Side-chain swaps in an antibody Fv against human ARHGAP6

The starting design is an antibody Fv modelled against human Rho GTPase-activating protein 6 (ARHGAP6). Every structure and binding effect here, however reasonable it looks, is computed rather than measured.

Target: LSLNPIYRQVPRLVDSCCQHLEKHGLQTVGIFRVGSSKKRVRQLREEFDRGIDVSLEEEHSVHDVAALLKEFLRDMPDPLLTRELYTAFINTLLLEPEEQLGTLQLLIYLLPPCNCDTLHRLLQFLSIVARHADDNISKDGQEVTGNKMTSLNLATIFGPNLLHKQKSSDKEFSVQSSARAEESTAIIAVVQKMIENYEALF

Starting Fv: VH: EVQLVQSGAEVKKPGESLKISCKGSGYSFTNYWIGWVRQMPGKGLEWMGIIYPGDSYTRYSPSFQGQVTISADKSISTAYLQWSSLKASDTAMYYCARTPYDEYSSYAFDIWGQGTLVTVSS VL: QSVLTQPPSVSGAPGQRVTISCTGSSSNIGAGYDVHWYQQLPGTAPKLLIYGNSNRPSGVPDRFSGSKSGTSASLAITGLQSEDEADYYCQSYDSSLSAYVFGGGTKLTVL

Backbone model:
Amino acid sequence: LSLNPIYRQVPRLVDSCCQHLEKHGLQTVGIFRVGSSKKRVRQLREEFDRGIDVSLEEEHSVHDVAALLKEFLRDMPDPLLTRELYTAFINTLLLEPEEQLGTLQLLIYLLPPCNCDTLHRLLQFLSIVARHADDNISKDGQEVTGNKMTSLNLATIFGPNLLHKQKSSDKEFSVQSSARAEESTAIIAVVQKMIENYEALF
Amino acid sequence: EVQLVQSGAEVKKPGESLKISCKGSGYSFTNYWIGWVRQMPGKGLEWMGIIYPGDSYTRYSPSFQGQVTISADKSISTAYLQWSSLKASDTAMYYCARTPYDEYSSYAFDIWGQGTLVTVSS
Amino acid sequence: QSVLTQPPSVSGAPGQRVTISCTGSSSNIGAGYDVHWYQQLPGTAPKLLIYGNSNRPSGVPDRFSGSKSGTSASLAITGLQSEDEADYYCQSYDSSLSAYVFGGGTKLTVL
């Protein structure tokens, strides 16, 4: 007997990308910041959208998989953190520091269950990437190059894809650009806090 | 109009420091990468490194790691290339160039500065 | 020398087709990284000619085209004109160097 659909809450694309990158991409310098083939990524996306059982293998470039994940999150009809909760998420930064995490937990609880589970999977993955940012020394005494992607770098990339007011206004001119720069800073700060405090939030 | 304007030509002696600049205008400076490219006299193009001014994320070519510093001041839309101690072999033309943010095919340099000639001689 | 190998020079008569090759390896073009092409006219900064293997920026004539296969890329120029005399550079990313790399450049001479 299968469990209730509630336990199926992470899109296959998101989970597949995260698994592939956890296996092959944690030591890739500049992961999420190196370009990829737009044609290859769109082909993979179409295969996932058609419900084809896509298996991401070693031959799939980590940079193509990284781009696929970013594209999926950006193209969601409603952002993962939802337009409804945008202002609430941004305003957590106005609270006293000791209240911010608890408020983020409550806002995450208010997300639709699918969004909450997907965010959980994504933040788990991003926290792992950030922990591999710095160079280190392996058990064998060998130097291991880190991926150079800090929690701030990841939040800069993922923040606008997870939380925004409106997708269609990208072409508005200079009067709104400074307001968007300020909003981007706040969005990035919120998502950075989520990555850095992942375990406390779930 | 989108443009990158570089600081003027420099004549220096070995051992001196130098910081050259690249000012962007006509676009959202913090949303595009700025790369630096060296061209030695009569030679080809060499990628030196790149910076994302929005979060200061910086990467260097292995050939230039530790040899130069790339930085940016986003409040004045300016990127910098800096040497702490010049060598005669640093004599070259230096270009800055912008790459559009593109999740798929980034690091094509669509807009280039006019170049800064640096001459290092005793 | 250069991670991406280009012929040092190519030549053609006006109206002809020429191709410029860019040969890489399994750590760059063969790993699926895009190839970009730049034209550098004498005494000027490089100009983007082809990006993402085959796309032309606005203002670049359609007689310039790019392609990529396996570990190599090619720039084709048809209807060759005297103003096409320039140096041409390919550029990609190399995963083993964690760096963007240019080809050594190709001088095109129009006869």
């Amino acid at each position: 007997l299968s469990l209730n659909p509630i336990y199926r809450q992470v899109p296959r694309l998101v989970d597949s990308c995260c698994q592939h990158l956890e296996k092959h991409g944690l030591q890739t310098v500049g992961i999420f910041r190196v370009g990829s083939s737009k044609k290859r990524v769109r082909q993979l996306r179409e295969e996932f959208d058609r419900g084809i059982d896509v298996s991401l293998e070693e031959e799939h470039s980590v940079h193509d998989v990284a781009a696929l994940l970013k594209e999926f999150l950006r193209d969601m009809p409603d952002p993962l953190l939802t337009r409804e909760l945008y202002t609430a998420f941004i305003n957590t930064l106005l609270l006293e520091p000791e209240e911010q995490l608890g408020t983020l937990q409550l806002l995450i609880y208010l997300l639709p269950p699918c969004n909450c589970d997907t965010l959980h999977r994504l933040l788990q993955f991003l926290s792992i990437v950030a922990r591999h940012a710095d160079d280190n020394i392996s058990k064998d005494g060998q130097e291991v190059t880190g991926n150079k992607m800090t929690s701030l770098n990841l939040a800069t990339i993922f923040g606008p894809n997870l939380l925004h007011k409106q997708k269609s206004s990208d072409k508005e001119f200079s009067v709104q650009s400074s307001a968007r720069a300020e909003e981007s800073t706040a969005i990035i700060a919120v998502v950075q806090k989520m990555i850095e405090n992942y375990e406390a939030l779930f | 109009e989108v443009q990158l304007v570089q600081s003027g030509a420099e004549v220096k002696k070995p051992g001196e420091s130098l910081k050259i600049s690249c000012k962007g205008s006509g676009y959202s400076f913090t949303n595009y990468w700025i790369g630096w490219v060296r061209q030695m006299p009569g030679k080809g193009l060499e990628w030196m490194g790149i910076i994302y001014p929005g979060d200061s994320y910086t990467r260097y070519s292995p050939s230039f790691q530790g040899q130069v510093t790339i930085s940016a001041d986003k409040s004045i839309s300016t990127a910098y290339l800096q040497w702490s101690s010049l060598k005669a072999s640093d004599t070259a033309m230096y270009y800055c160039a912008r790459t559009p943010y593109d999740e798929y095919s980034s690091y094509a340099f669509d807009i280039w500065g006019q170049g800064t000639l640096v001459t290092v001689s005793s | 020398q250069s991670v991406l190998t280009q012929p040092p020079s190519v030549s053609g008569a006006p109206g002809q087709r020429v191709t410029i090759s860019c040969t890489g390896s399994s750590s760059n073009i063969g790993a699926g990284y895009d190839v970009h092409w730049y034209q550098q006219l004498p005494g000027t900064a490089p100009k983007l000619l082809i990006y993402g293997n085959s796309n032309r920026p606005s203002g670049v004539p359609d007689r310039f085209s790019g392609s990529k296969s396996g570990t190599s890329a090619s720039l084709a120029i048809t209807g060759l004109q005297s103003e096409d005399e320039a140096d041409y550079y390919c550029q990609s990313y190399d995963s083993s160097l964690s760096a963007y790399v240019f080809g050594g450049g190709t001088k095109l001479t129009v006869l």

Numbering is sequential along each chain. Antibody residues are labelled heavy-chain or light-chain, and unlabelled residues are the target's.

Heavy-chain W33, Y52 and Y57 gather around target R33, which forms a salt bridge with heavy-chain D55. In CDR-H3, heavy-chain E103 pairs with R74, and heavy-chain Y104 hydrogen-bonds to S36 and E71. Light-chain Y93 rests against V34. Each mutant is built on and compared with the template, meaning the best design so far.

1. Heavy-chain Y57->A with light-chain S98->F gives a large predicted loss. The tyrosine lies against R33, K148, M149 and N153, the serine has no stable contact, and the mutant cannot be placed reliably. Losing the ring is the likely cause, though neither swap is tested alone.

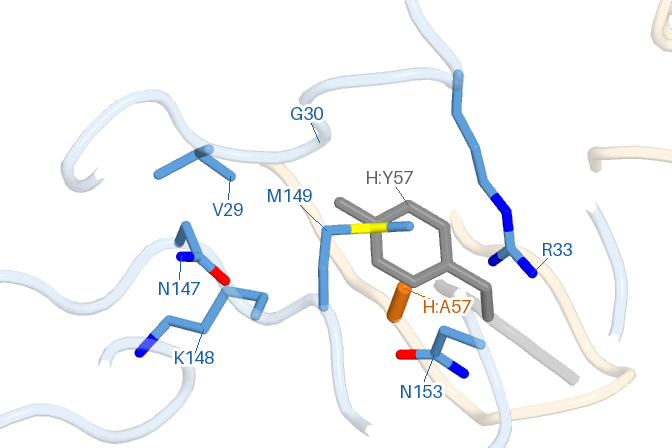
Heavy-chain Y57->A near R33, K148 and M149, with the old side chain gray, the new one orange and target residues blue. These views use one predicted model apiece and draw its polar contacts as dashes; the text follows the consensus of the predictions, so the two can differ.

2. Heavy-chain Y104->W, A108->W and I111->Y are expected to enhance affinity slightly. Tryptophan at 104 keeps the packing against K38, V41 and E71 but loses the hydrogen bond to E71. The other two positions make no lasting contact, so the source of the gain is unclear. This becomes the template.

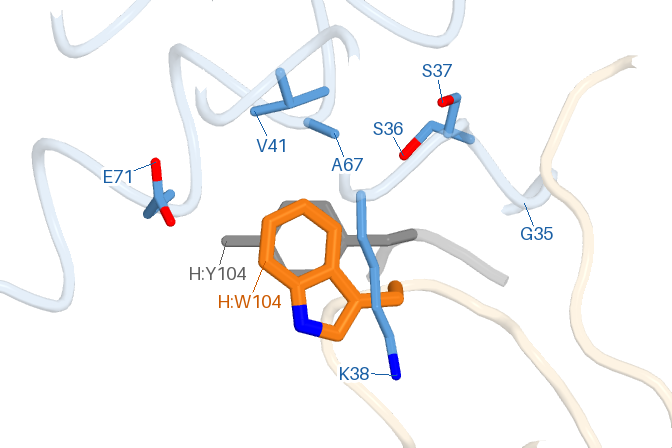
Heavy-chain Y104->W among S36, K38, V41 and E71.

3. With heavy-chain D55->Y and D102->W, predicted affinity falls sharply. Aspartate 55 of the heavy chain bonds to R33, N153 and T156, whereas heavy-chain D102 has no steady partner. No dependable pose emerges, plausibly because a bulky neutral ring cannot serve that polar network.

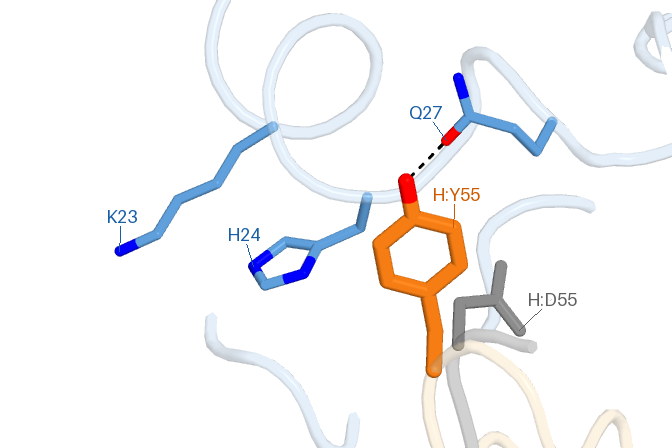
Heavy-chain D55->Y with K23, H24 and Q27, the old binder overlaid on the new pose.

4. Heavy-chain W104->Y and S106->D bring a predicted gain. The restored tyrosine recovers its hydrogen bond to E71, and the aspartate adds a salt bridge to K38 where serine had no steady contact. Either could help, and both carry forward.

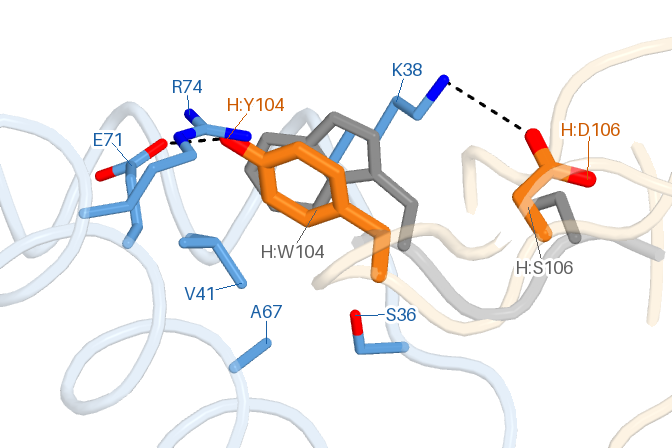
Heavy-chain W104->Y and S106->D beside S36, K38 and E71.

5. Heavy-chain D55->T makes predicted binding much weaker. The aspartate's links to R33 and N153 give way to an uncertain pose. Threonine is small and polar but uncharged and branched, which suggests that polarity alone is not enough here.

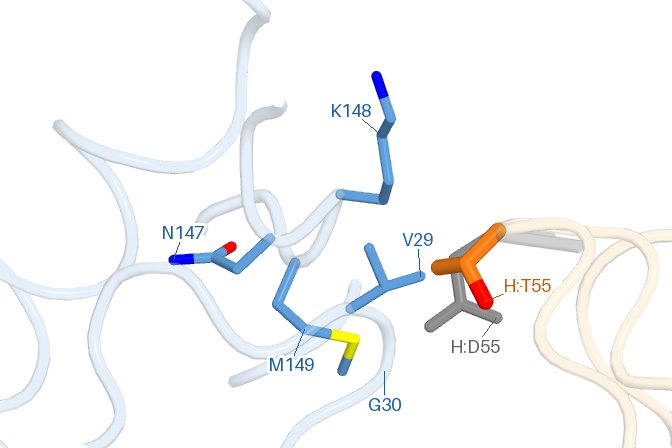
Heavy-chain D55->T with V29, K148 and M149, the old binder overlaid on the new pose.

6. After heavy-chain D106->G, predicted affinity rises. The K38 salt bridge disappears and the Fv shifts, bringing heavy-chain R59 against V29 and heavy-chain Y101 against R33. Glycine may let the loop settle in a way that outweighs the lost charge pair. It enters the template.

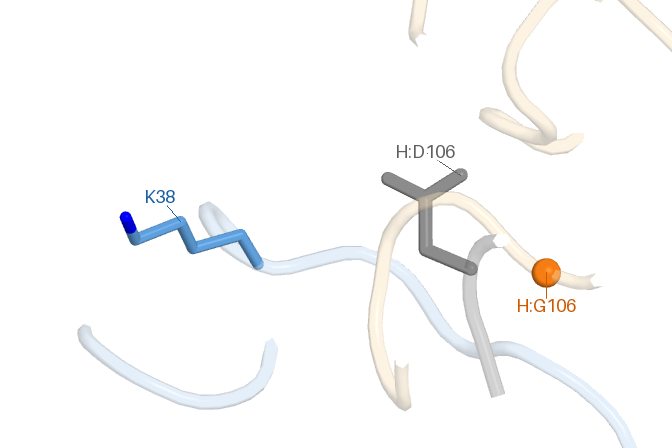
Heavy-chain D106->G next to K38.

7. Heavy-chain P100->S, S105->E and G106->S, together with light-chain S95->D and S98->Y, are expected to enhance affinity. None of the old residues holds a steady contact. In a shifted pose, heavy-chain E105 pairs with K70 and lies along F32, R33 and V34, heavy-chain S100 hydrogen-bonds to S178, and light-chain Y98 meets V34. Light-chain D95 only grazes R40. The credit cannot be divided, and all five swaps stay.

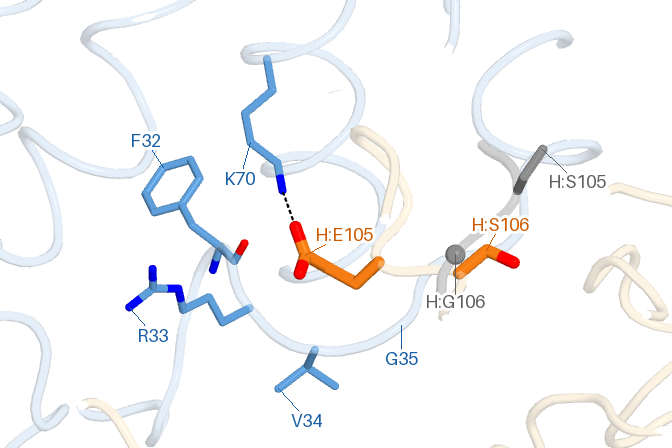
Heavy-chain S105->E and G106->S near R33, V34 and K70, the old binder overlaid on the new pose.

8. Heavy-chain S56->D and E103->Q leave predicted affinity about the same. Glutamine trades the R74 salt bridge for a hydrogen bond and keeps the backbone bonds to K70 and S177, so the charge seems dispensable. Heavy-chain position 56 finds no partner either way. The template stands.

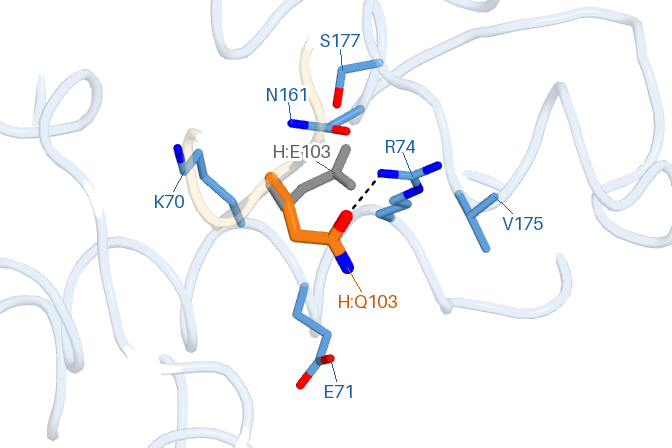
Heavy-chain E103->Q among K70, R74 and S177.

9. Heavy-chain S28->H with E105->I produces a large predicted loss. Histidine gains contact with Q176 and A181, but isoleucine merely brushes G35 and S36 as the pose moves. Giving up the glutamate's packing and its K70 salt bridge is the likelier cause.

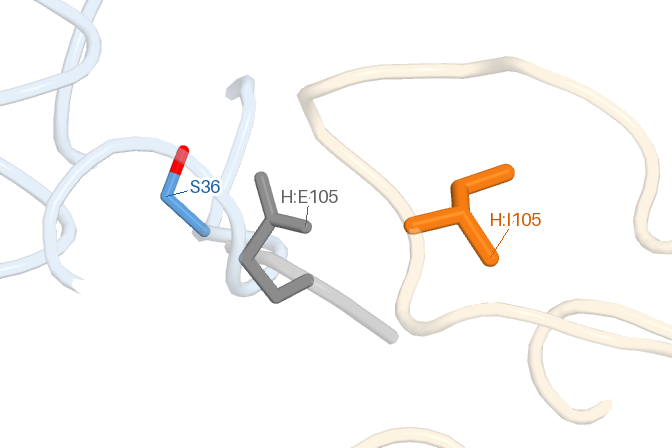
Heavy-chain E105->I near S36, the old binder overlaid on the new pose.

10. Heavy-chain S106->L is predicted to be roughly neutral. Leucine reaches G35 and K38, unlike serine, but heavy-chain N31 lets go of A181 and E182. These changes may cancel, and the swap is dropped.

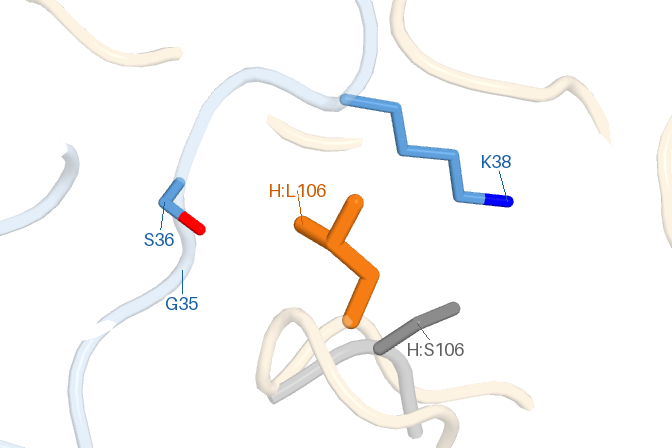
Heavy-chain S106->L beside G35, S36 and K38.

11. With heavy-chain N31->T, E103->L and S106->H, predicted binding is stronger. Threonine stays against A181 and E182 without asparagine's hydrogen bonds. Leucine loses the R74 salt bridge but nestles among A67, K70, E71 and R74, whose aliphatic portions probably suit it. Histidine adds a bond to the S36 backbone and leans on K38. All three join the template as a set.

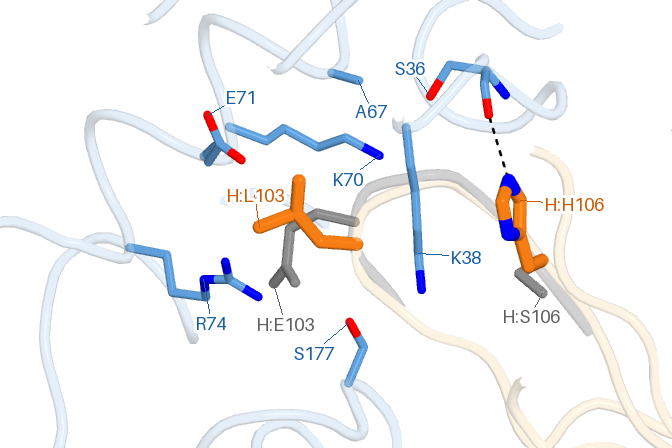
Heavy-chain E103->L and S106->H with S36, K38, A67, K70 and R74.

12. Heavy-chain Y32->H and light-chain Y98->F make little difference to predicted binding. Histidine adds a hydrogen bond to S178, while phenylalanine loses the V34 contact. Neither is kept.

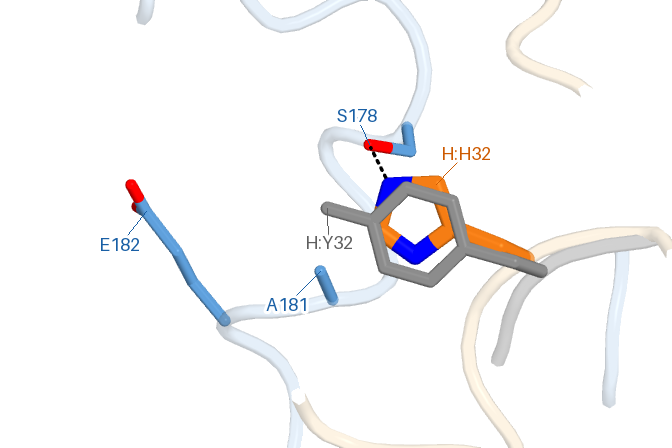
Heavy-chain Y32->H near S178, A181 and E182.

13. Pairing heavy-chain Y32->H with light-chain Y98->W also leaves predicted affinity level. Histidine hardly reaches S178 this time, and tryptophan sits against V29 instead of V34. The template is unchanged.

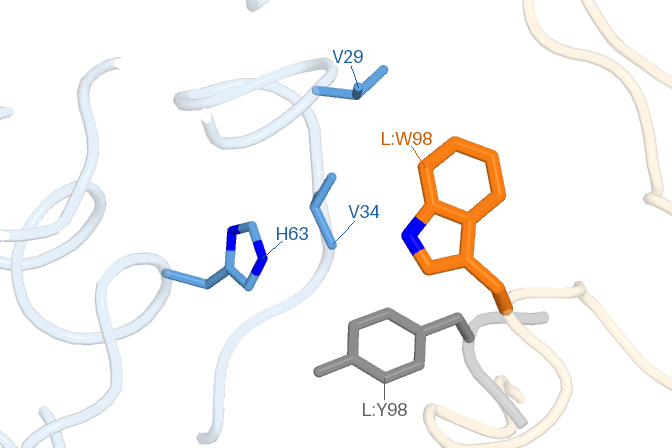
Light-chain Y98->W with V29, V34 and H63.

14. Heavy-chain Y32->H alone brings no clear predicted change. Its packing moves from S178 to Q176. Contacts that vary between mutants without changing the outcome suggest a tolerant site. The tyrosine stays.

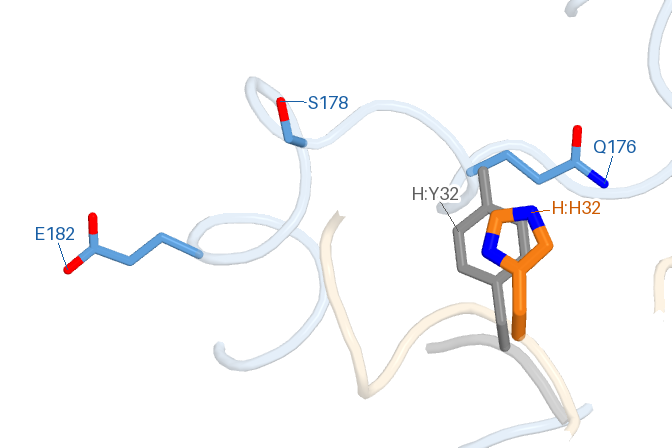
Heavy-chain Y32->H near Q176, S178 and E182.

15. For heavy-chain D55->E, predicted affinity holds about steady. Glutamate touches N153 but lacks the R33 salt bridge. Given the tyrosine and threonine mutants, negative charge here may matter more than that particular bridge. The aspartate is retained.

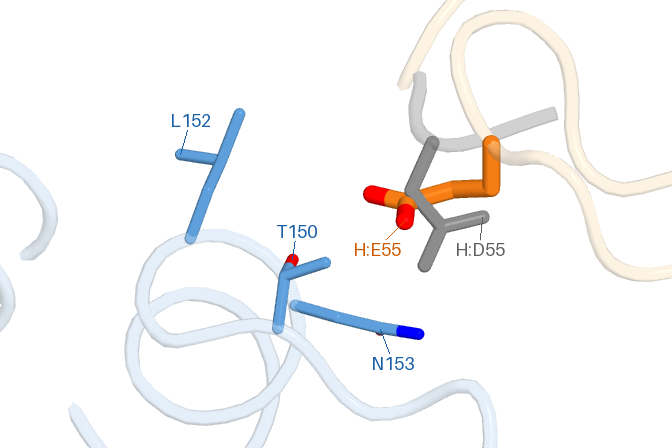
Heavy-chain D55->E with T150, L152 and N153, the old binder overlaid on the new pose.

The best design is mutant 11, with much stronger predicted binding than the start and a confidently modelled interface. It carries heavy-chain N31->T, P100->S, E103->L, S105->E, S106->H, A108->W and I111->Y, plus light-chain S95->D and S98->Y.

Final Fv: VH: EVQLVQSGAEVKKPGESLKISCKGSGYSFTTYWIGWVRQMPGKGLEWMGIIYPGDSYTRYSPSFQGQVTISADKSISTAYLQWSSLKASDTAMYYCARTSYDLYEHYWFDYWGQGTLVTVSS VL: QSVLTQPPSVSGAPGQRVTISCTGSSSNIGAGYDVHWYQQLPGTAPKLLIYGNSNRPSGVPDRFSGSKSGTSASLAITGLQSEDEADYYCQSYDDSLYAYVFGGGTKLTVL

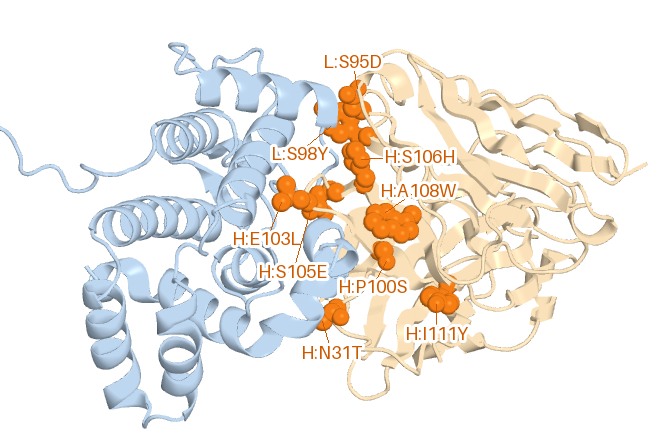
The final complex, with the target pale blue, the binder pale orange and side chains that differ from the start as orange spheres.

Around R33 and the K148 to N153 stretch, the predictions favor an acid at heavy-chain 55, flanked by aromatic heavy-chain W33 and Y57. In CDR-H3 they favor heavy-chain E105 facing K70, an aromatic at heavy-chain 104 over K38 and V41, and a side chain at heavy-chain 103 that packs well but need not be charged. Acids also meet the target's other basic residues in the final model: heavy-chain D102 and light-chain D34 pair with K38, and light-chain D95 with R40.

Heavy-chain 32 and light-chain 98 tolerate the other rings tried. Heavy-chain 106 accepts varied residues, though glycine beats aspartate there, so an extra salt bridge is no guarantee of a predicted gain. The swaps to avoid are neutral replacements at heavy-chain 55 and, on evidence from combined swaps only, removing the ring at heavy-chain 57 or putting a hydrophobe at heavy-chain 105.